# Interface edits in an antibody Fv designed against GroES

A glutamate on a β-strand, with a lysine and an arginine nearby, marks the site that this antibody Fv covers on the co-chaperonin GroES from Gammaproteobacteria. All structures and outcomes here are computed rather than measured, so every effect on binding is a prediction.

Target sequence: MSIKPLNDRVLVKKATPETKTSGGIIVTDPKESNIGEVAFCGPGKCSEDGKHTPIGVKPGDRVIYAQYSGSEATIDGEKYLVMRADDIVGIVE

Starting Fv: VH: EVQLLESGGGLVQPGGSLRLSCAASGFTLSKYLMSWVRQAPGKGLEWVSAISYLSTLKYYADSVKGRFTISRDNSKNTLYLQMNSLRDEDTAVYYCAKNGITGSYNDGDDWGQGTLVTVSS VL: DIQMTQSPSSLSASVGDRVTITCQASQDVGNWLNWYQQRPGKAPKLLIFEATNLQTGVPSRFSGSGSGTDFTFTISSLQPEDIATYYCQQEGSMPRTFGQGTKLEIK

Computed backbone of the complex, before any changes:
């Protein structure tokens, strides 16, 4: 199934941090991170002349998004956060 | 310096399988979206697959979906492409590529030299 | 999937000429458009990213323009070493897609 978000909507896959000690014991990160990966992007907001204002990220970018941003959606068994481009704070290198 | 070295190509019969490897050096592979791109002899470039930093997002061209699986082993700094149910039209040179990060020109795209896969009876 | 259509499919030009290649996307890809150069027997090389940005180490005679669906790649003064096939590629949507290529030859 192909997903094409409309306007400035972005589907983000959340990072799921895990930490292991040298002894193999899994230590779960106590705080959920606001880091994710852009899975799908819309073309950007559409202006009155039909042109789109480009979103500043593309599919594949690792991003930081605003805390508590986005609504969960499940598509083909995969969970995503659906948010607006303005909810993306920056790109992680 | 960044280097990408593909291997695992060869001659295979239709319906067969191959696993391509791409060994990375000079950078941490898990920091980048990594791609496979192929080129049939005398033809243009065809994007095949990509895998995200977290390996949770895997993308495929329609022509290979269901038959190819991209993966990586971060401990070996190596990207893989498992190719099953191979067809004559899969004959190509397969390149691996490191894709640049938005807004970071210094990281640029880097490509390997390619490995040839020949599918014939 | 977004189809990328390049024009022309091939062209011949003389050293010093201005060369223009166009690329049209079937859907809006914003500015997520790359231009690649591939010399015979070599891996592709990124020249232009995000439609207009010159990659580090690429000569300034290469440039790109456009956004949305219509993009242009220009060599301001063709040099003998510019013999290659040139490809556009969109990154605004998955799967990523290449144009069919433009083979450039010197007269």
């Amino acid at each position: 199934m192909s997903i094409k978000p409309l306007n400035d909507r972005v589907l983000v896959k959340k990072a799921t941090p895990e930490t292991k000690t040298s002894g193999g014991i899994i230590v779960t990160d106590p705080k959920e991170s606001n880091i994710g990966e852009v899975a799908f992007c819309g073309p950007g907001k559409c202006s009155e002349d039909g042109k789109h204002t480009p979103i500043g990220v593309k599919p594949g970018d690792r991003v930081i998004y605003a805390q508590y941003s986005g609504s969960e959606a499940t598509i083909d068994g995969e969970k995503y956060l659906v948010m607006r481009a303005d909810d993306i704070v920056g790109i992680v290198e | 310096e960044v280097q990408l070295l593909e291997s695992g190509g060869g001659l295979v019969q239709p319906g067969g399988s191959l696993r391509l490897s791409c060994a990375a050096s000079g950078f941490t592979l898990s920091k980048y979206l990594m791609s496979w791109v192929r080129q049939a002899p005398g033809k243009g470039l065809e994007w095949v697959s990509a895998i995200s930093y977290l390996s949770t997002l895997k993308y495929y061209a329609d022509s290979v979906k269901g038959r190819f699986t991209i993966s990586r082993d971060n401990s070996k700094n190596t990207l893989y492409l498992q190719m099953n149910s191979l067809r004559d039209e899969d004959t190509a040179v397969y390149y691996c590529a490191k894709n640049g990060i938005t807004g970071s020109y210094n990281d640029g795209d880097d490509w390997g030299q390619g490995t040839l896969v020949t599918v014939s009876s | 999937d977004i189809q990328m259509t390049q024009s022309p499919s091939s062209l011949s030009a003389s050293v010093g000429d201005r060369v223009t290649i166009t690329c049209q996307a079937s859907q809006d890809v914003g500015n997520w458009l790359n231009w690649y150069q591939q010399r015979p027997g070599k891996a592709p090389k990124l020249l232009i990213f995000e439609a207009t940005n010159l990659q580090t180490g690429v000569p300034s005679r290469f440039s790109g323009s456009g956004s949305g669906t219509d993009f242009t790649f220009t060599i301001s003064s063709l040099q003998p070493e510019d013999i290659a096939t040139y490809y556009c590629q969109q990154e605004g949507s998955m799967p990523r897609t290449f144009g069919q290529g433009t083979k450039l030859e010197i007269k």

Numbering is sequential along each chain. Binder residues are marked heavy or light, and unmarked residues belong to GroES. In the starting model, the glutamate, Glu37, faces heavy CDR-H2. A target loop containing Lys58 and Pro59 meets heavy Thr102 and light Trp32, Glu91 and Met94. Each variant is built on and compared with the reference, the best design up to that point.

1. The heavy S52N/light M94Y variant is predicted to bind less strongly than the reference. Heavy Ser52 in CDR-H2 hydrogen-bonds to Glu37, and light Met94 in CDR-L3 rests on Pro59. The variant cannot be placed reliably on GroES, so its contacts are unknown. A longer amide may miss the hydroxyl's bonding geometry, and a rigid ring may fit less readily than methionine, but the effects cannot be separated. Neither edit is kept.

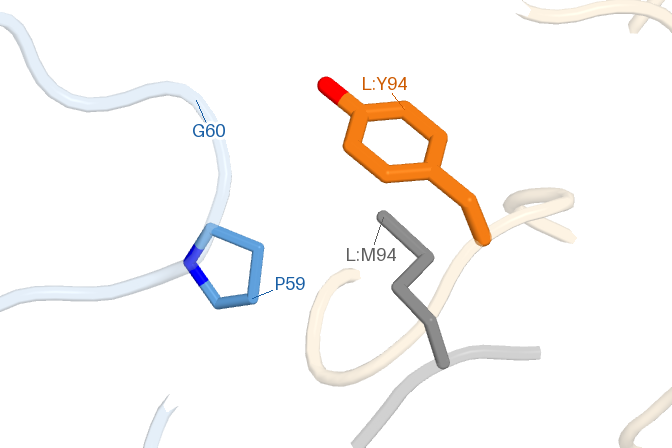
Light M94Y beside Pro59 and Gly60, with the old side chain in gray, the new one in orange and target residues in blue. These views use one predicted model apiece and draw its polar contacts as dashes; the text counts only contacts that most of the models share.

2. With heavy D107L/light G92D, affinity is expected to decrease. In the reference, heavy Asp107 in CDR-H3 only grazes Glu93, as light Gly92 in CDR-L3 does Cys41 and Pro59. These marginal contacts do not explain the result, and the variant has no dependable binding geometry. One possibility is that CDR-L3 needs the small size or backbone freedom of glycine. The reference is unchanged.

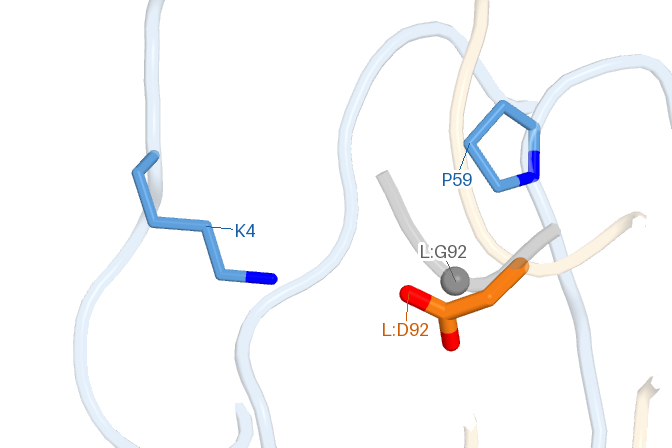
Light G92D with target Lys4 and Pro59.

3. Heavy Y59G/light D28Y is predicted to make the Fv a more potent binder. Heavy Tyr59 lies against Ala39 and hydrogen-bonds to the backbone of Val38 and Ala39, whereas glycine makes no lasting contact. In CDR-L1, light Asp28 meets Pro43 and His52, and its replacement meets Pro43, a suitable partner for an aromatic ring. The Fv shifts, and the heavy Thr56 backbone gains a hydrogen bond to Glu37. This reseating may outweigh the lost contacts. The variant becomes the reference.

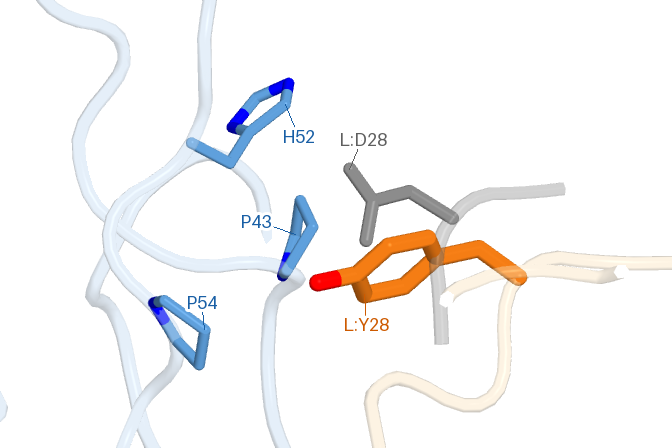
Light D28Y with target Pro43, His52 and Pro54.

4. The Fv bearing heavy L54P/S55H/L57I falls far short of the reference in predicted binding. In the reference, heavy Leu54 contacts Ala15, Glu37 and Arg62 and bonds to Glu37 through its backbone. Heavy Ser55 skims Glu37, and heavy Leu57 covers Lys13, Glu37 and Ala39. No trustworthy complex emerges for the variant. Proline lacks a backbone NH and could disrupt the hold on Glu37, although its effect is not isolated. The edits are discarded.

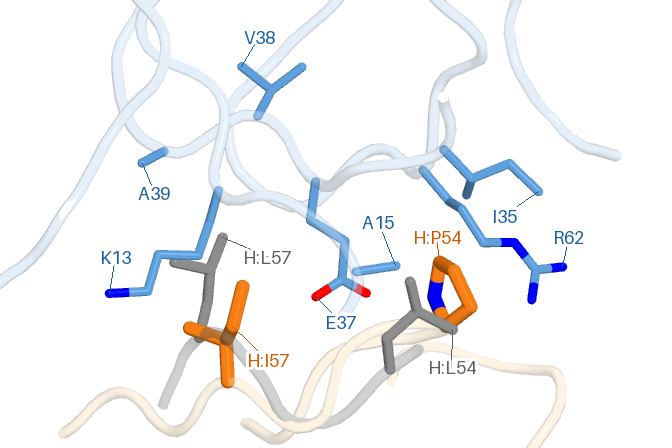
Heavy L54P/L57I, superimposed on the reference pose, with target Lys13, Ala15, Glu37, Ala39 and Arg62.

5. For the heavy T56S/light Y28D variant, computed binding is weaker. Serine at heavy position 56 keeps the side-chain hydrogen bond to Glu37 but loses the backbone bond and the packing against Lys13. Threonine's methyl group may therefore help seat the loop. The restored light Asp28 still meets Pro43, though with less nonpolar surface than tyrosine. At Arg62, a hydrogen bond from heavy Tyr53 appears and contact with heavy Leu54 disappears. The reference stands.

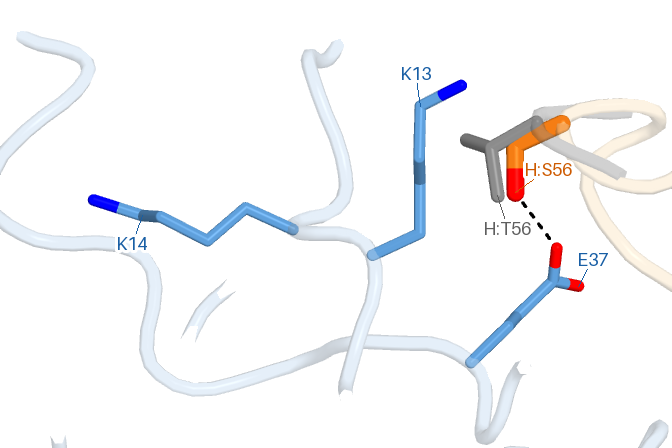
Heavy T56S with target Lys13, Lys14 and Glu37.

6. With heavy L57I/heavy Y105P/light E91D, affinity is expected to increase. Heavy Ile57 retains Lys13 and Ala39 and trades Glu37 for Val38, while heavy Pro105 gives up the tyrosine's contact with Glu93. Light Glu91 only lies against Lys58, but the shorter aspartate also forms a salt bridge with it. Heavy Thr102 regains its starting contacts, hydrogen bonds to Lys58 and Asp61 and packing against Ile91. Better polar pairing around Lys58 plausibly offsets the losses, which include heavy Leu54 against Arg62 and the heavy Ser104 backbone bond to Glu93. All three edits are carried forward.

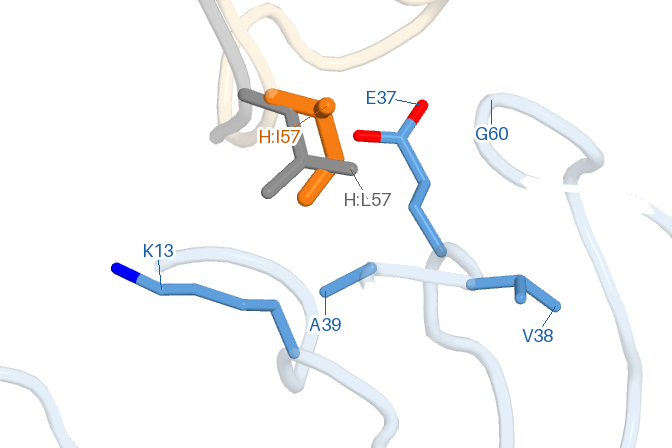
Heavy L57I with target Lys13, Glu37, Val38 and Ala39.

7. Heavy S55H/light Q27Y is predicted to render the Fv less potent at binding. Light Gln27 in CDR-L1 hydrogen-bonds to Lys4, which tyrosine hardly reaches. Heavy position 55 stays at the fringe of Glu37, yet the heavy Thr56 backbone bond to Glu37 and the heavy Ile57 contact with Val38 are lost. Lys58 also loses its salt bridge with light Asp91 and lies near the similarly charged light Arg96. The cost thus appears spread across the interface. Neither edit is retained.

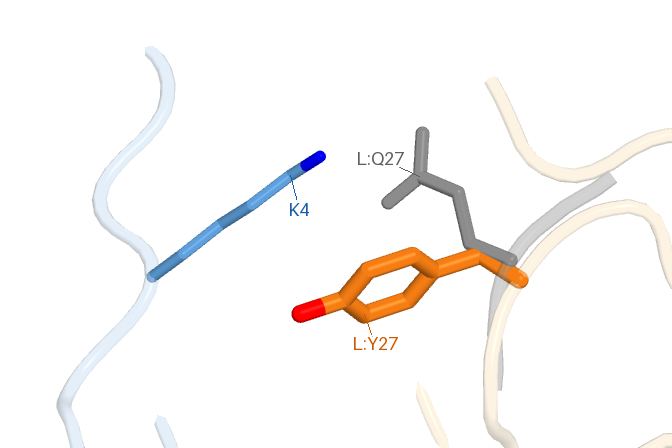
Light Q27Y with target Lys4.

8. The Fv bearing heavy I57F/light G92Y underperforms the reference in modelled binding. Heavy Phe57 keeps Ala39 and reaches Phe40 but leaves Lys13 and Val38, suggesting that a ring fits this strand less well than a branched aliphatic chain. Light Tyr92 merely brushes Cys41 to Pro43 and Pro59. Light Tyr28 and Arg96 gain hydrogen bonds to the target backbone, but the arginine also nears Lys58. Light Met94 leaves Pro59, and the heavy Thr56 backbone again releases Glu37. Both edits are dropped.

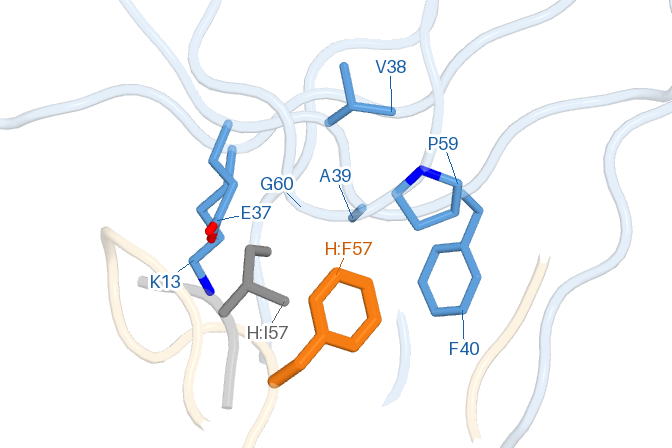
Heavy I57F with target Lys13, Val38, Ala39 and Phe40.

9. The heavy T56Q/T102Q variant is computed to bind less strongly. Heavy Gln56 keeps the backbone bond to Glu37 but loses the side-chain bond and the contact with Lys13. In CDR-H3, heavy Gln102 still meets Ile91, but bonds to the Gly56 backbone instead of Lys58 and Asp61. At both positions, glutamine probably carries its polar group beyond the partners that a short threonine reaches. The reference keeps both threonines.

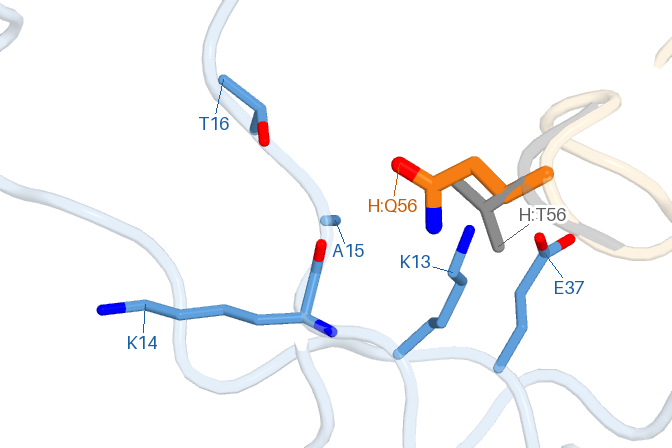
Heavy T56Q with target Lys13 to Thr16 and Glu37.

10. With heavy L54D/light N31K/light D91L, affinity is expected to fall sharply. The variant has no reliable placement, so any explanation rests on the reference. Aspartate at heavy position 54 would remove nonpolar packing against Ala15 and set a negative charge beside Glu37. Leucine at light position 91 cannot preserve the salt bridge with Lys58. Light Asn31 has no persistent target contact to lose. None of the edits is kept.

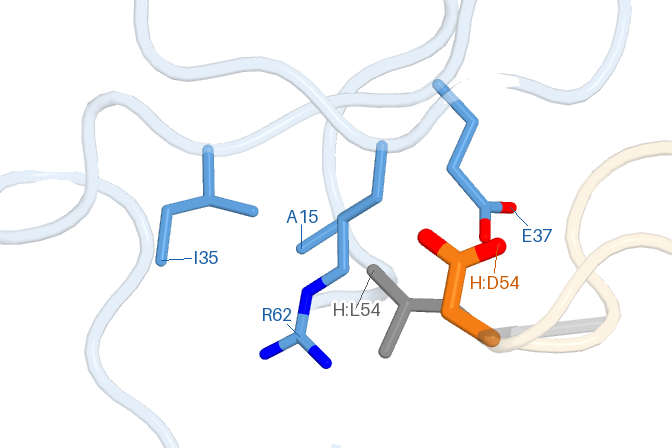
Heavy L54D, superimposed on the reference pose, with target Ala15, Ile35, Glu37 and Arg62.

11. Heavy Y53G/I101P is predicted to make binding more potent. Heavy Gly53 preserves the backbone hydrogen bond to Glu37 while shedding the ring that lies on Glu37 and Arg62. Heavy Pro101 gives up the isoleucine's contact with Glu93, and heavy Leu33 parts from Gly60. In exchange, the heavy Ser30 backbone bonds to Arg62, heavy Leu54 returns to Arg62, and heavy Ile57 reaches Glu37. Removing the ring may let its neighbours settle closer, and proline may stiffen CDR-H3, but neither contribution is isolated. This variant becomes the reference.

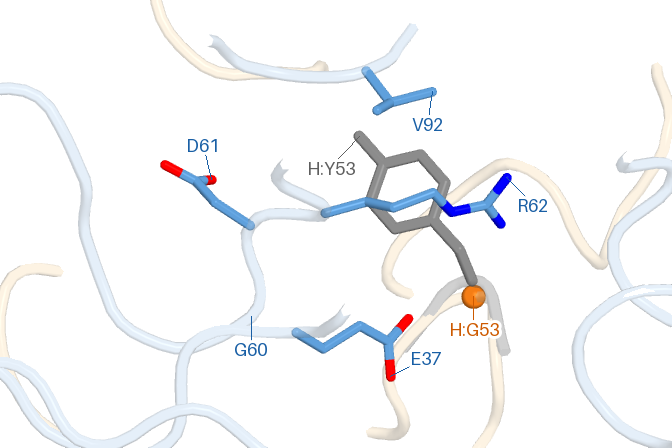
Heavy Y53G with target Glu37, Gly60, Asp61 and Arg62.

12. The Fv bearing light Y28W/D91E performs about like the reference in predicted binding. Light Trp28 covers Pro43 and His52, as the tyrosine now does. Either acid at light position 91 lies against Lys58, with no salt bridge in the variant or the current reference. Heavy Leu33 regains Gly60 and light Arg96 bonds to the Pro59 backbone, while light Met94 loses Pro59. Conserving aromatic and acidic character seems sufficient here, although opposing effects could cancel. The reference is retained.

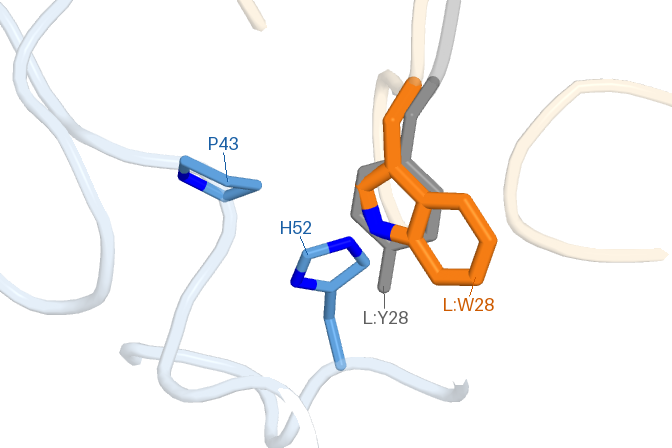
Light Y28W with target Pro43 and His52.

13. For the heavy T102K/light M94L variant, computed binding is far weaker. Heavy Lys102 bonds to the Gly56 backbone, abandoning the threonine's contacts with Lys58, Asp61 and Ile91. Light Leu94 rests on Pro59 as methionine does, and the unfavourable approach of light Arg96 to Lys58 is relieved. The contacts therefore point to heavy position 102, where a long cation probably sits poorly near Lys58, though the edit is not tested alone. Both edits are discarded.

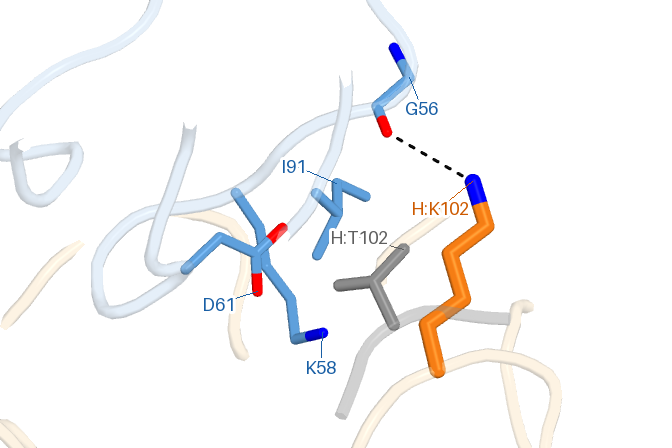
Heavy T102K with target Gly56, Lys58, Asp61 and Ile91.

14. With heavy L54Y/heavy T102N/light S93L, affinity is expected to decrease. Heavy Tyr54 keeps the leucine's contacts and adds Ile35, and light position 93 remains only marginally in touch with Pro59. Heavy Asn102 stays against Ile91 but loses the hydrogen bonds to Lys58 and Asp61. Any benefit from the larger aromatic surface apparently fails to replace those polar interactions. The reference is unchanged.

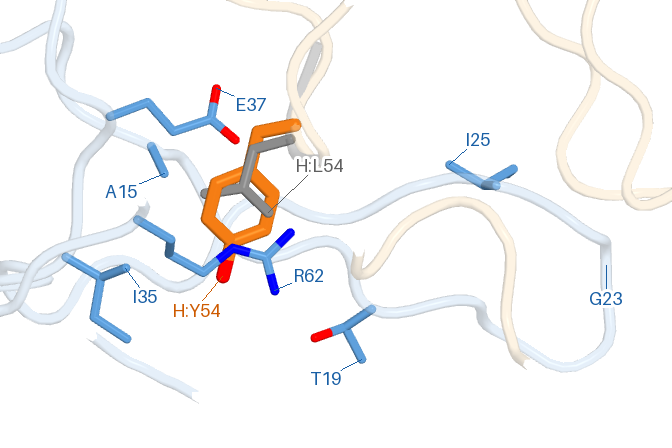
Heavy L54Y with target Ala15, Ile35, Glu37 and Arg62.

15. The Fv bearing heavy S52A/T102I/S104A greatly underperforms the reference in modelled binding. Each edit removes a hydroxyl. That of heavy Ser52 bonds to Glu37 and that of heavy Thr102 to Lys58 and Asp61, whereas heavy Ser104 scarcely meets Glu93. The variant cannot be positioned with confidence. Losing polar anchors in both CDR-H2 and CDR-H3 is a likely cause, since isoleucine retains threonine's branching but cannot make its side-chain hydrogen bonds. The edits are not adopted.

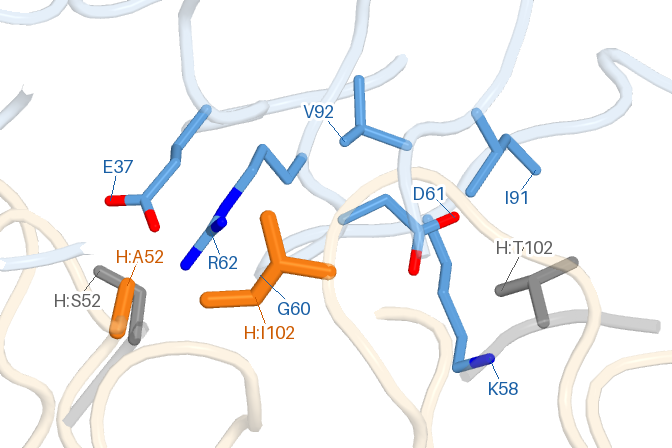
Heavy S52A/T102I, superimposed on the reference pose, with target Glu37, Lys58, Asp61 and Ile91.

The best design overall is variant 11, which carries heavy Y53G/L57I/Y59G/I101P/Y105P and light D28Y/E91D. It is predicted to bind far better than the starting Fv, and its interface is modelled with moderate confidence.

Final Fv: VH: EVQLLESGGGLVQPGGSLRLSCAASGFTLSKYLMSWVRQAPGKGLEWVSAISGLSTIKGYADSVKGRFTISRDNSKNTLYLQMNSLRDEDTAVYYCAKNGPTGSPNDGDDWGQGTLVTVSS VL: DIQMTQSPSSLSASVGDRVTITCQASQYVGNWLNWYQQRPGKAPKLLIFEATNLQTGVPSRFSGSGSGTDFTFTISSLQPEDIATYYCQQDGSMPRTFGQGTKLEIK

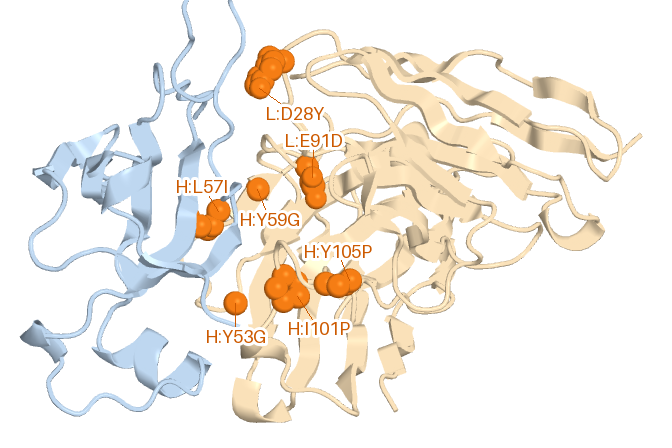
The final complex, with GroES in pale blue, the Fv in pale orange and side chains that differ from the start as orange spheres.

The predictions favour a binder that surrounds Glu37 with backbone groups and short hydroxyl side chains. Heavy Ser52 and Thr56 supply the hydroxyls, and heavy Gly53, Leu54 and Thr56 the backbone bonds. Beside them, aliphatic heavy Leu54 covers Ala15 and Arg62, and heavy Ile57 covers Lys13, Val38 and Ala39. The other apparent anchor is heavy Thr102, whose small, partly polar side chain suits Lys58, Asp61 and Ile91 together. Every variant replacing it is predicted to bind more weakly, though each carries other edits.

On the light chain, the models favour an aromatic residue at position 28 against Pro43 and His52, and either acid at position 91 beside Lys58. Light Met94 covers Pro59, and light Trp32, never edited, lies along Gly56 to Lys58. More bulk is not necessarily helpful, since the favoured variants exchange large contacting side chains for glycine at heavy positions 53 and 59 and proline at heavy positions 101 and 105. To the extent that grouped edits allow a judgement, the predictions argue against proline or an acid at heavy position 54, a ring at heavy position 57, an acidic or bulky replacement for light Gly92, and removal of the hydroxyls at heavy positions 52, 56 and 102.